Target sequence: MKAESKFQIFDAVPDSLEPIRDFIAAFATANNIERKKIFKLSLAVDEIATNIMNYGYPLAGIDDGTIQVSIGYQDKQLKVVLEDHAMPFNPIEKGMPTPEDLMKPVEDRPIGGLGIFLARQSVDLFDYEYREGKNRNIFVVAID

Starting binder sequence: MIIKKKEFLRQAMEYFKERGASYKDRYEFLDLIFDVDEVDEKEEIEPYNPLEDIFNHIFKKYEKYMKNGIKANF

Backbone model:
Amino acid sequence: MKAESKFQIFDAVPDSLEPIRDFIAAFATANNIERKKIFKLSLAVDEIATNIMNYGYPLAGIDDGTIQVSIGYQDKQLKVVLEDHAMPFNPIEKGMPTPEDLMKPVEDRPIGGLGIFLARQSVDLFDYEYREGKNRNIFVVAID
Amino acid sequence: MIIKKKEFLRQAMEYFKERGASYKDRYEFLDLIFDVDEVDEKEEIEPYNPLEDIFNHIFKKYEKYMKNGIKANF
Repeated sequence: MKAESKFQIFDAVPDSLEPIRDFIAAFATANNIERKKIFKLSLAVDEIATNIMNYGYPLAGIDDGTIQVSIGYQDKQLKVVLEDHAMPFNPIEKGMPTPEDLMKPVEDRPIGGLGIFLARQSVDLFDYEYREGKNRNIFVVAID
Repeated sequence: MIIKKKEFLRQAMEYFKERGASYKDRYEFLDLIFDVDEVDEKEEIEPYNPLEDIFNHIFKKYEKYMKNGIKANF
């Protein structure tokens, strides 16, 4: 199989987390990708999607936001892109707490830093871009 | 804060042991995320957060996957 891709749009609500994981797993399983790689990708996506749902849209004042999940397999790379239209938020830059932030309770610190750390450790590439009014969070896992 | 990745992982293992995760379960889970067997002695990691906060986040959110290992449906 050379190139294959799919996308699906989900409401940005916690109840969508399992459907998003199922969508990723179904695609990856159909491409004979091993369970460990599916787990690593799904873990990272789950952490970032949670931030979009719990912080991104609420801070933007949007209560009916969506997340478009695109997944593709090409050149031995399994790639997911999450797109949302909340306010611009680069987790690579904004997920790093300052010394002052660390003196606060965890719930008062920069949004989602603990999850962003895990997401970045779990995948081979995590990247961010802002394009056409949308945040794009990009995840790549290399397949052997 | 920057620390050796092996020391980070050693502390993670102790944290989960203190909370009842078996050696097998905590090792397999950490290996899924951090590739424990492939960690170079000199490799460093920058968590940006207190280690206890990171370990607590992992434990609270992924405890069931540690208990079921890679068999868990995710």

The target was an anti-sigma regulatory factor from Bacteroidota, possibly a single domain of it, and the binder was a 74-residue miniprotein. The largely helical site combined hydrophobic side chains (Phe39, Leu43, Leu114, Phe117, Leu118) with charged ones (Lys36, Lys40, Glu47, Arg109) and a loop carrying Met96 and Pro97. All structures and binding effects were predicted computationally, and none was measured. Each mutant was compared with the parent, meaning the best design at that point.

The mutant with glutamate in place of Tyr62, modelled with the target, was seemingly a far weaker binder. In the parent, this tyrosine in the binder's third helix lay against target Leu43 and hydrogen-bonded to Glu47. No reliable pose emerged for the mutant, but exchanging a ring for a carboxylate beside an acidic residue was plausibly unfavourable.

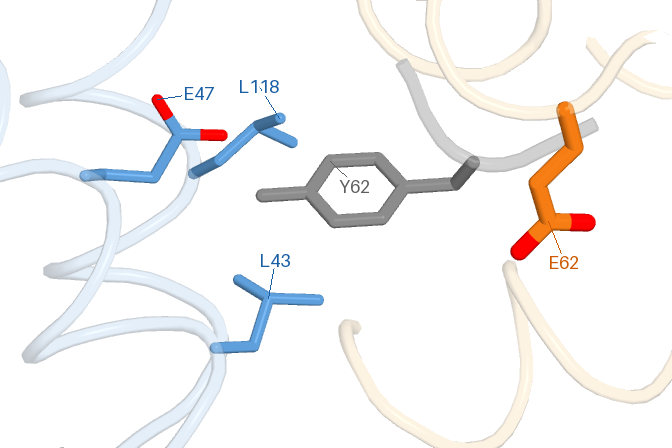
Glutamate (orange) in place of Tyr62 (gray), overlaid on the parent's pose, with target Leu43, Glu47 and Leu118 in blue. Each close-up shows one of several predicted models, with close polar atoms joined by dashes; only those that persist from model to model count as bonds in the text.

With leucine in place of His57, predicted binding stayed about level. Leucine preserved this third-helix position's contacts with target Leu114 and Leu118 but could not hydrogen-bond to Glu47. Hydrophobic packing may have offset the loss, and histidine was retained.

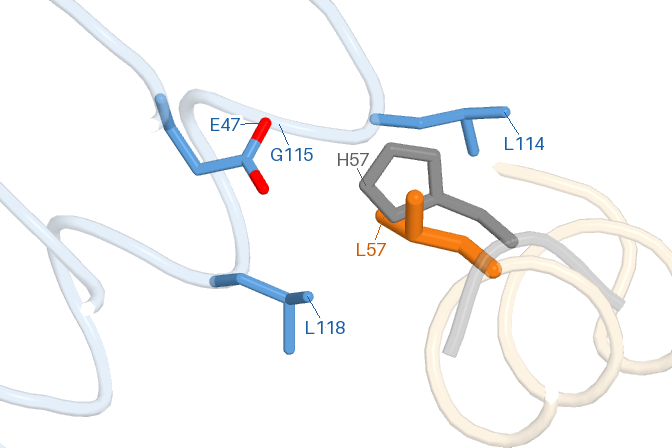
Leucine in place of His57, with target Glu47, Leu114, Gly115 and Leu118.

Evaluating serine in place of Phe34 suggested much poorer binding. From the second helix, the phenylalanine had rested on target Phe117 and Gln121. The mutant could not be placed with confidence, perhaps because a small polar side chain left that surface uncovered.

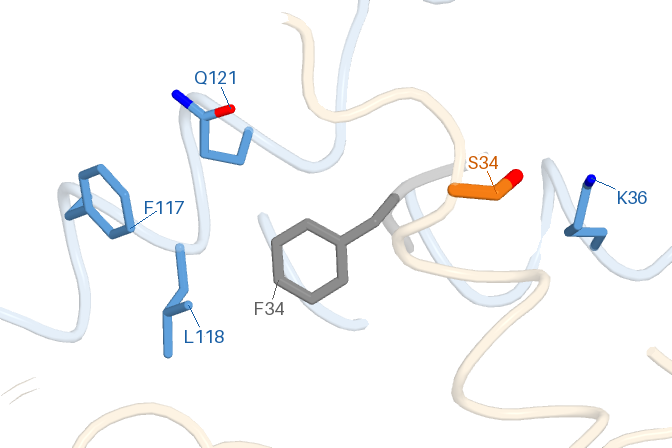
Serine in place of Phe34, with target Lys36, Phe117, Leu118 and Gln121.

On the next prediction, glutamate in place of Asp35 would make little difference to binding. The longer loop residue maintained the salt bridge to target Lys40 and also touched Lys36. Either acid appeared to serve, and the parent was unchanged.

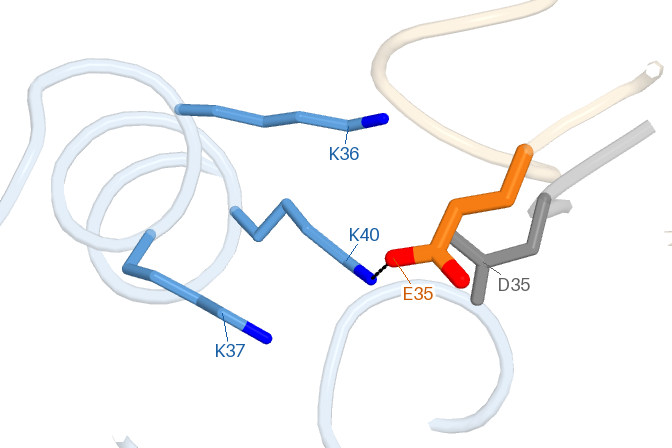
Glutamate in place of Asp35, with target Lys36, Lys37 and Lys40.

The model with lysine in place of Phe29 indicated a far weaker binder. This second-helix ring had packed against target Phe39, and the mutant had no dependable pose. A positive charge probably suited neither that aromatic partner nor the lysine-rich target helix around it.

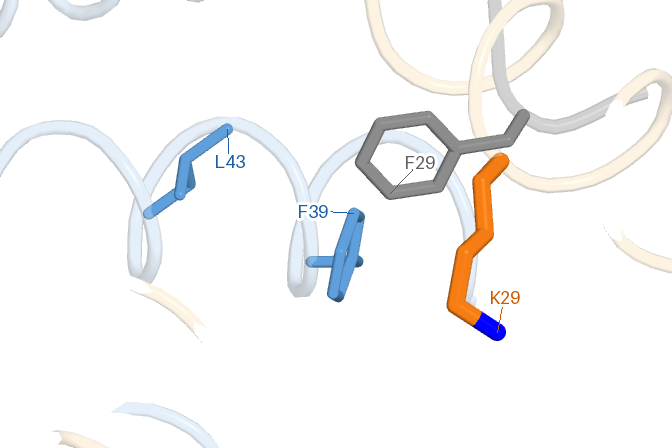
Lysine in place of Phe29, with target Phe39 and Leu43.

When methionine stood in place of Phe74, computed binding hardly moved. The terminal phenylalanine had touched target Arg21, Phe39, Ser42 and Leu43, whereas methionine met Arg35 and Phe39. The chain end seemed able to settle in more than one way, and phenylalanine stayed.

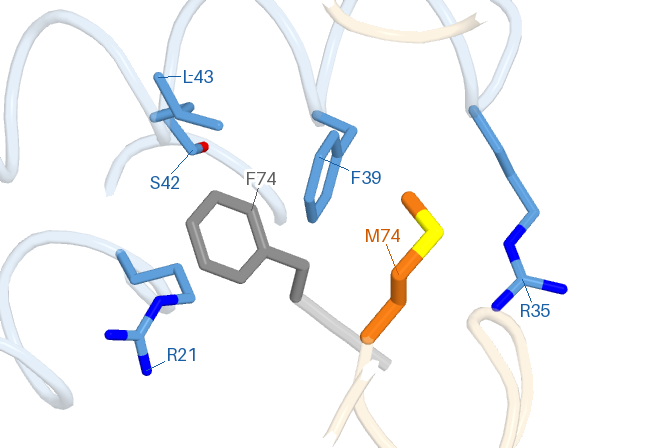
Methionine in place of Phe74, with target Arg21, Arg35, Phe39, Ser42 and Leu43.

Modelling phenylalanine in place of Asn49 suggested better binding. The loop asparagine had reached only target Leu114, while the ring also covered Pro97 and Gly113. Proline and glycine offer surfaces that an aromatic face can approach closely, which probably explained the gain. Elsewhere, binder Ile33 gained contacts with target Lys40 and Leu118, and binder Tyr62 lost those with Leu43 and Glu47. This mutant became the parent.

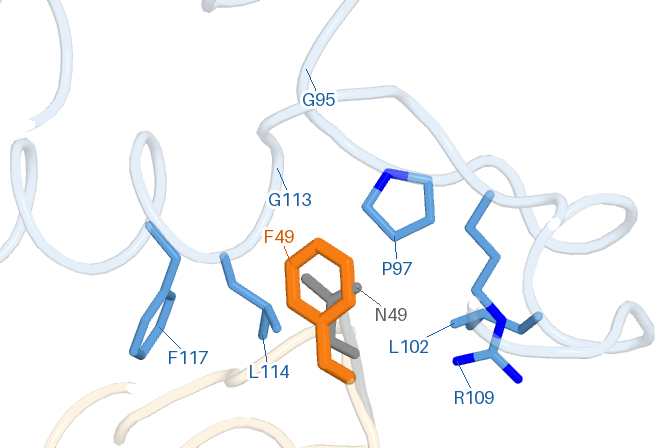
Phenylalanine in place of Asn49, with target Pro97, Gly113, Leu114 and Phe117.

Valine in place of Pro47 would, by prediction, make binding stronger. The proline, in the binder's second strand, had lain against target Phe117, which valine only grazed. However, binder Tyr48 now reached Phe117 as binder Ile45 lost it, and binder His57 met target Gly115. The benefit may have been indirect, since valine suits strands and frees the backbone from proline's constraint. The substitution was carried forward.

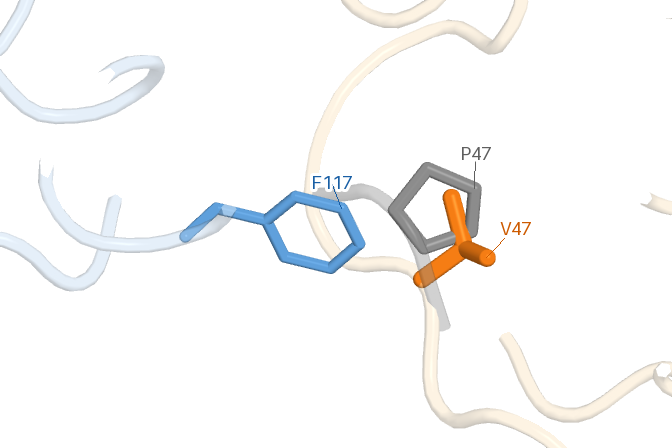
Valine in place of Pro47, with target Phe117.

The mutant with valine in place of Ile58 appeared, in the model, to be a weaker binder. Isoleucine had packed against target Leu118 from the third helix, and valine, one carbon shorter, scarcely reached it. Binder His57 and Lys61 also lost some packing, suggesting that the extra length helped seat the helix.

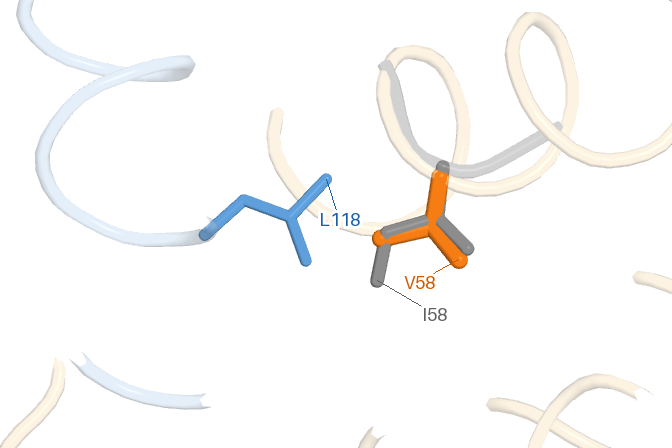
Valine in place of Ile58, with target Leu118.

With tryptophan in place of Tyr48, predicted binding went down. The larger ring kept this loop position's contacts with target Met96, Pro97 and Phe117 and added Arg120. Binder Ile33 and Pro50, however, lost target Leu118 and Arg109, respectively, so the bulk may have been accommodated at a cost elsewhere.

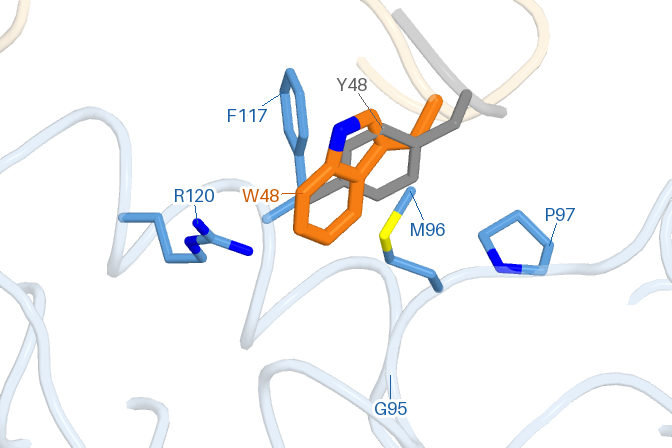
Tryptophan in place of Tyr48, with target Met96, Pro97, Phe117 and Arg120.

Evaluating isoleucine in place of Tyr48 also suggested poorer binding. It still touched target Met96 and Pro97 but missed Phe117, and binder Pro50 again lost target Arg109. Tyrosine seemingly had the size and shape to span the patch without disturbing its neighbours, and it was kept.

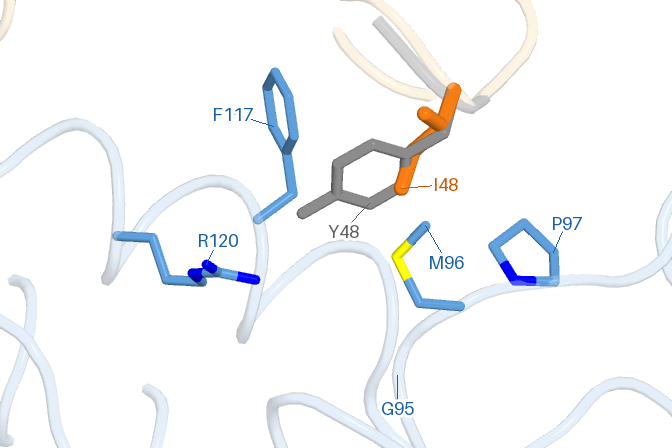
Isoleucine in place of Tyr48, with target Met96, Pro97 and Phe117.

According to the prediction, glutamate in place of Asp31 would make binding weaker. Both acids, at this second-helix position, formed a salt bridge and a backbone hydrogen bond with target Lys36. The contacts therefore did not explain the decline.

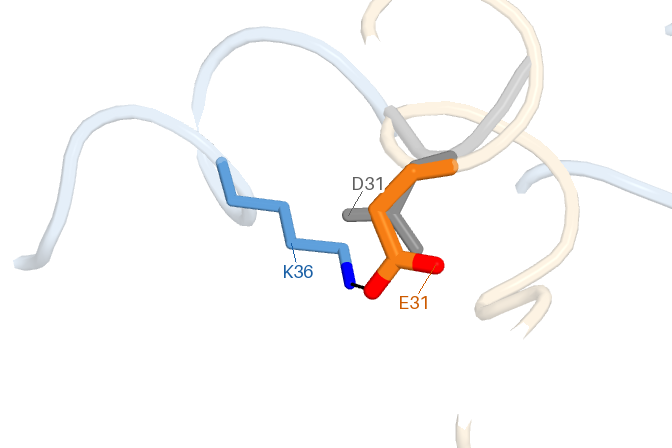
Glutamate in place of Asp31, with target Lys36.

The mutant with histidine in place of Asp31 was likewise modelled as a weaker binder. It hydrogen-bonded to target Lys36 but gave up the salt bridge. Since glutamate had retained the charge and still fared worse, the position appeared to prefer aspartate's short reach as well as its charge.

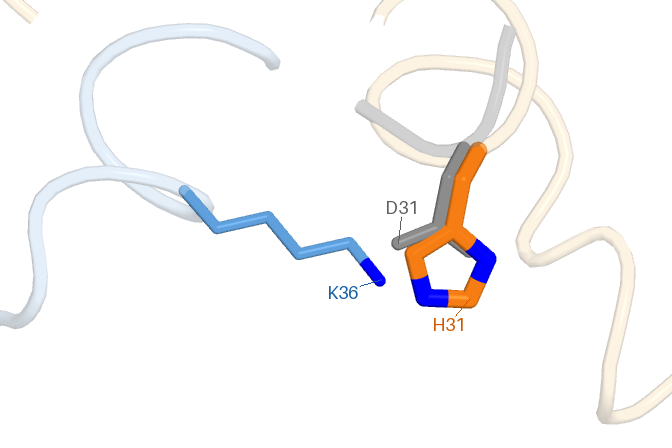
Histidine in place of Asp31, with target Lys36.

When tyrosine stood in place of His57, computed binding went up. Like histidine, it hydrogen-bonded to target Glu47 and packed against Glu47, Leu114, Gly115 and Leu118, so no new partner accounted for the gain. Leucine had earlier offered packing alone, to no advantage, and tyrosine perhaps succeeded by combining a broader ring with the hydrogen bond. It entered the parent, although some contacts lapsed, including that between binder Phe29 and target Phe39.

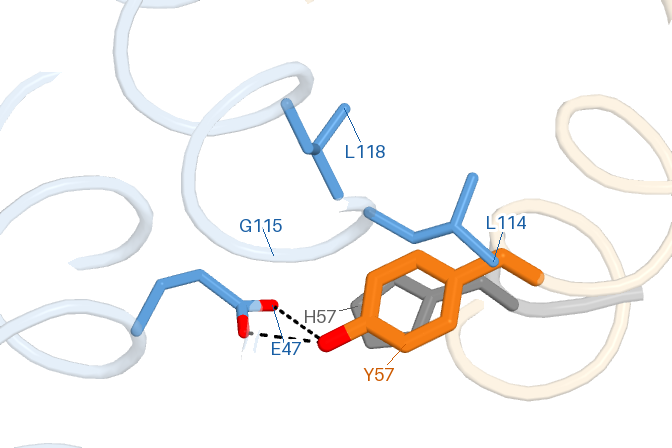
Tyrosine in place of His57, with target Glu47, Leu114, Gly115 and Leu118.

Modelling leucine in place of Phe16 suggested essentially unchanged binding. Neither residue made lasting contact with the target from this first-helix position. Binder Phe49 regained a contact with target Phe117 without evident benefit, and the substitution was not adopted.

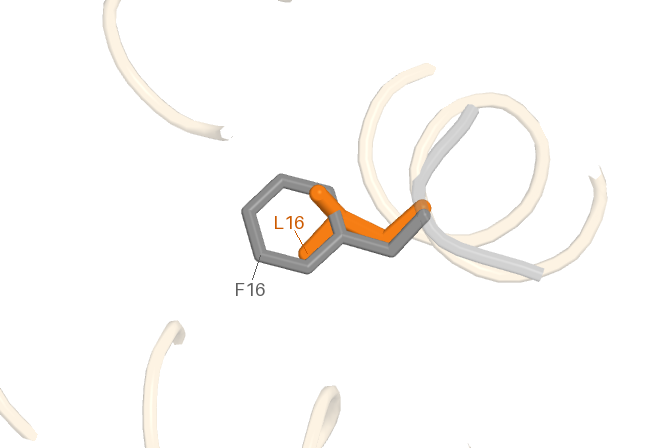
Leucine in place of Phe16, with no target residue near enough to be drawn.

On this prediction, leucine in place of Phe8 would weaken binding. This first-helix phenylalanine had touched target Phe117 in the starting design, but neither it nor leucine now contacted the target consistently. Binder Asp31 and Ile33 lost backbone hydrogen bonds to target Lys36 and Lys40, although binder Leu32 gained one to Lys40. The ring may have supported the binder's own fold, and it was retained.

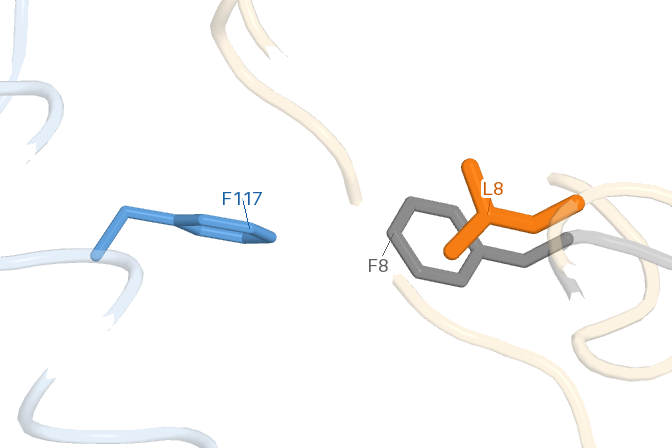
Leucine in place of Phe8, with target Phe117.

The best design thus carried valine in place of Pro47, phenylalanine in place of Asn49 and tyrosine in place of His57. It was predicted to bind far better than the starting design, with a confidently modelled interface.

Final binder sequence: MIIKKKEFLRQAMEYFKERGASYKDRYEFLDLIFDVDEVDEKEEIEVYFPLEDIFNYIFKKYEKYMKNGIKANF

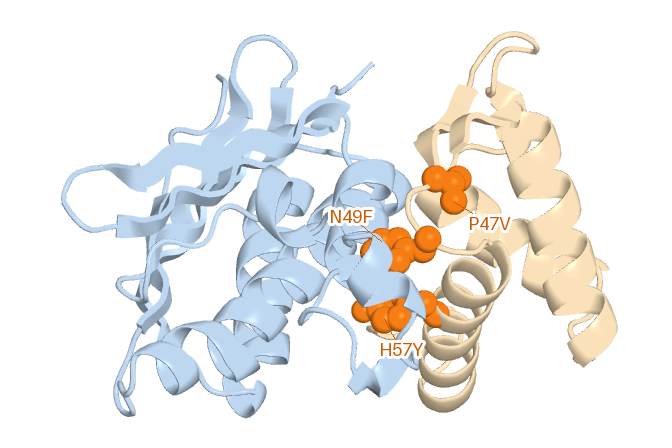
The final complex, with the target in pale blue, the binder in pale orange and the substituted side chains as orange spheres.

Overall, the predictions favoured well-fitted hydrophobic side chains bordered by complementary charges. On the binder, these were tyrosine at 48 and phenylalanine at 49 against the target's Pro97 region, tyrosine at 57 bridging target Glu47 and Leu114, and isoleucine at 58 against target Leu118, with valine at 47 helping indirectly. Aspartate at 31 and either acid at 35 suited target Lys36 and Lys40. Binder Leu32, Ile33, Ile45, Ile54 and Tyr65 added packing, and binder Asp53 and Lys61 paired with target Arg109 and Glu47, though none of these was varied.

The predictions disfavoured shortening binder Ile58, replacing Asp31 with glutamate or histidine, and giving position 48 a bulkier ring or a branched side chain. They weighed most heavily against exchanging the rings at 29, 34 and 62 for the polar or charged residues tried. Because binder Phe8, Phe29 and Tyr62 made no steady target contact in the final model, an aromatic residue's absence from the interface was not sufficient reason to remove it.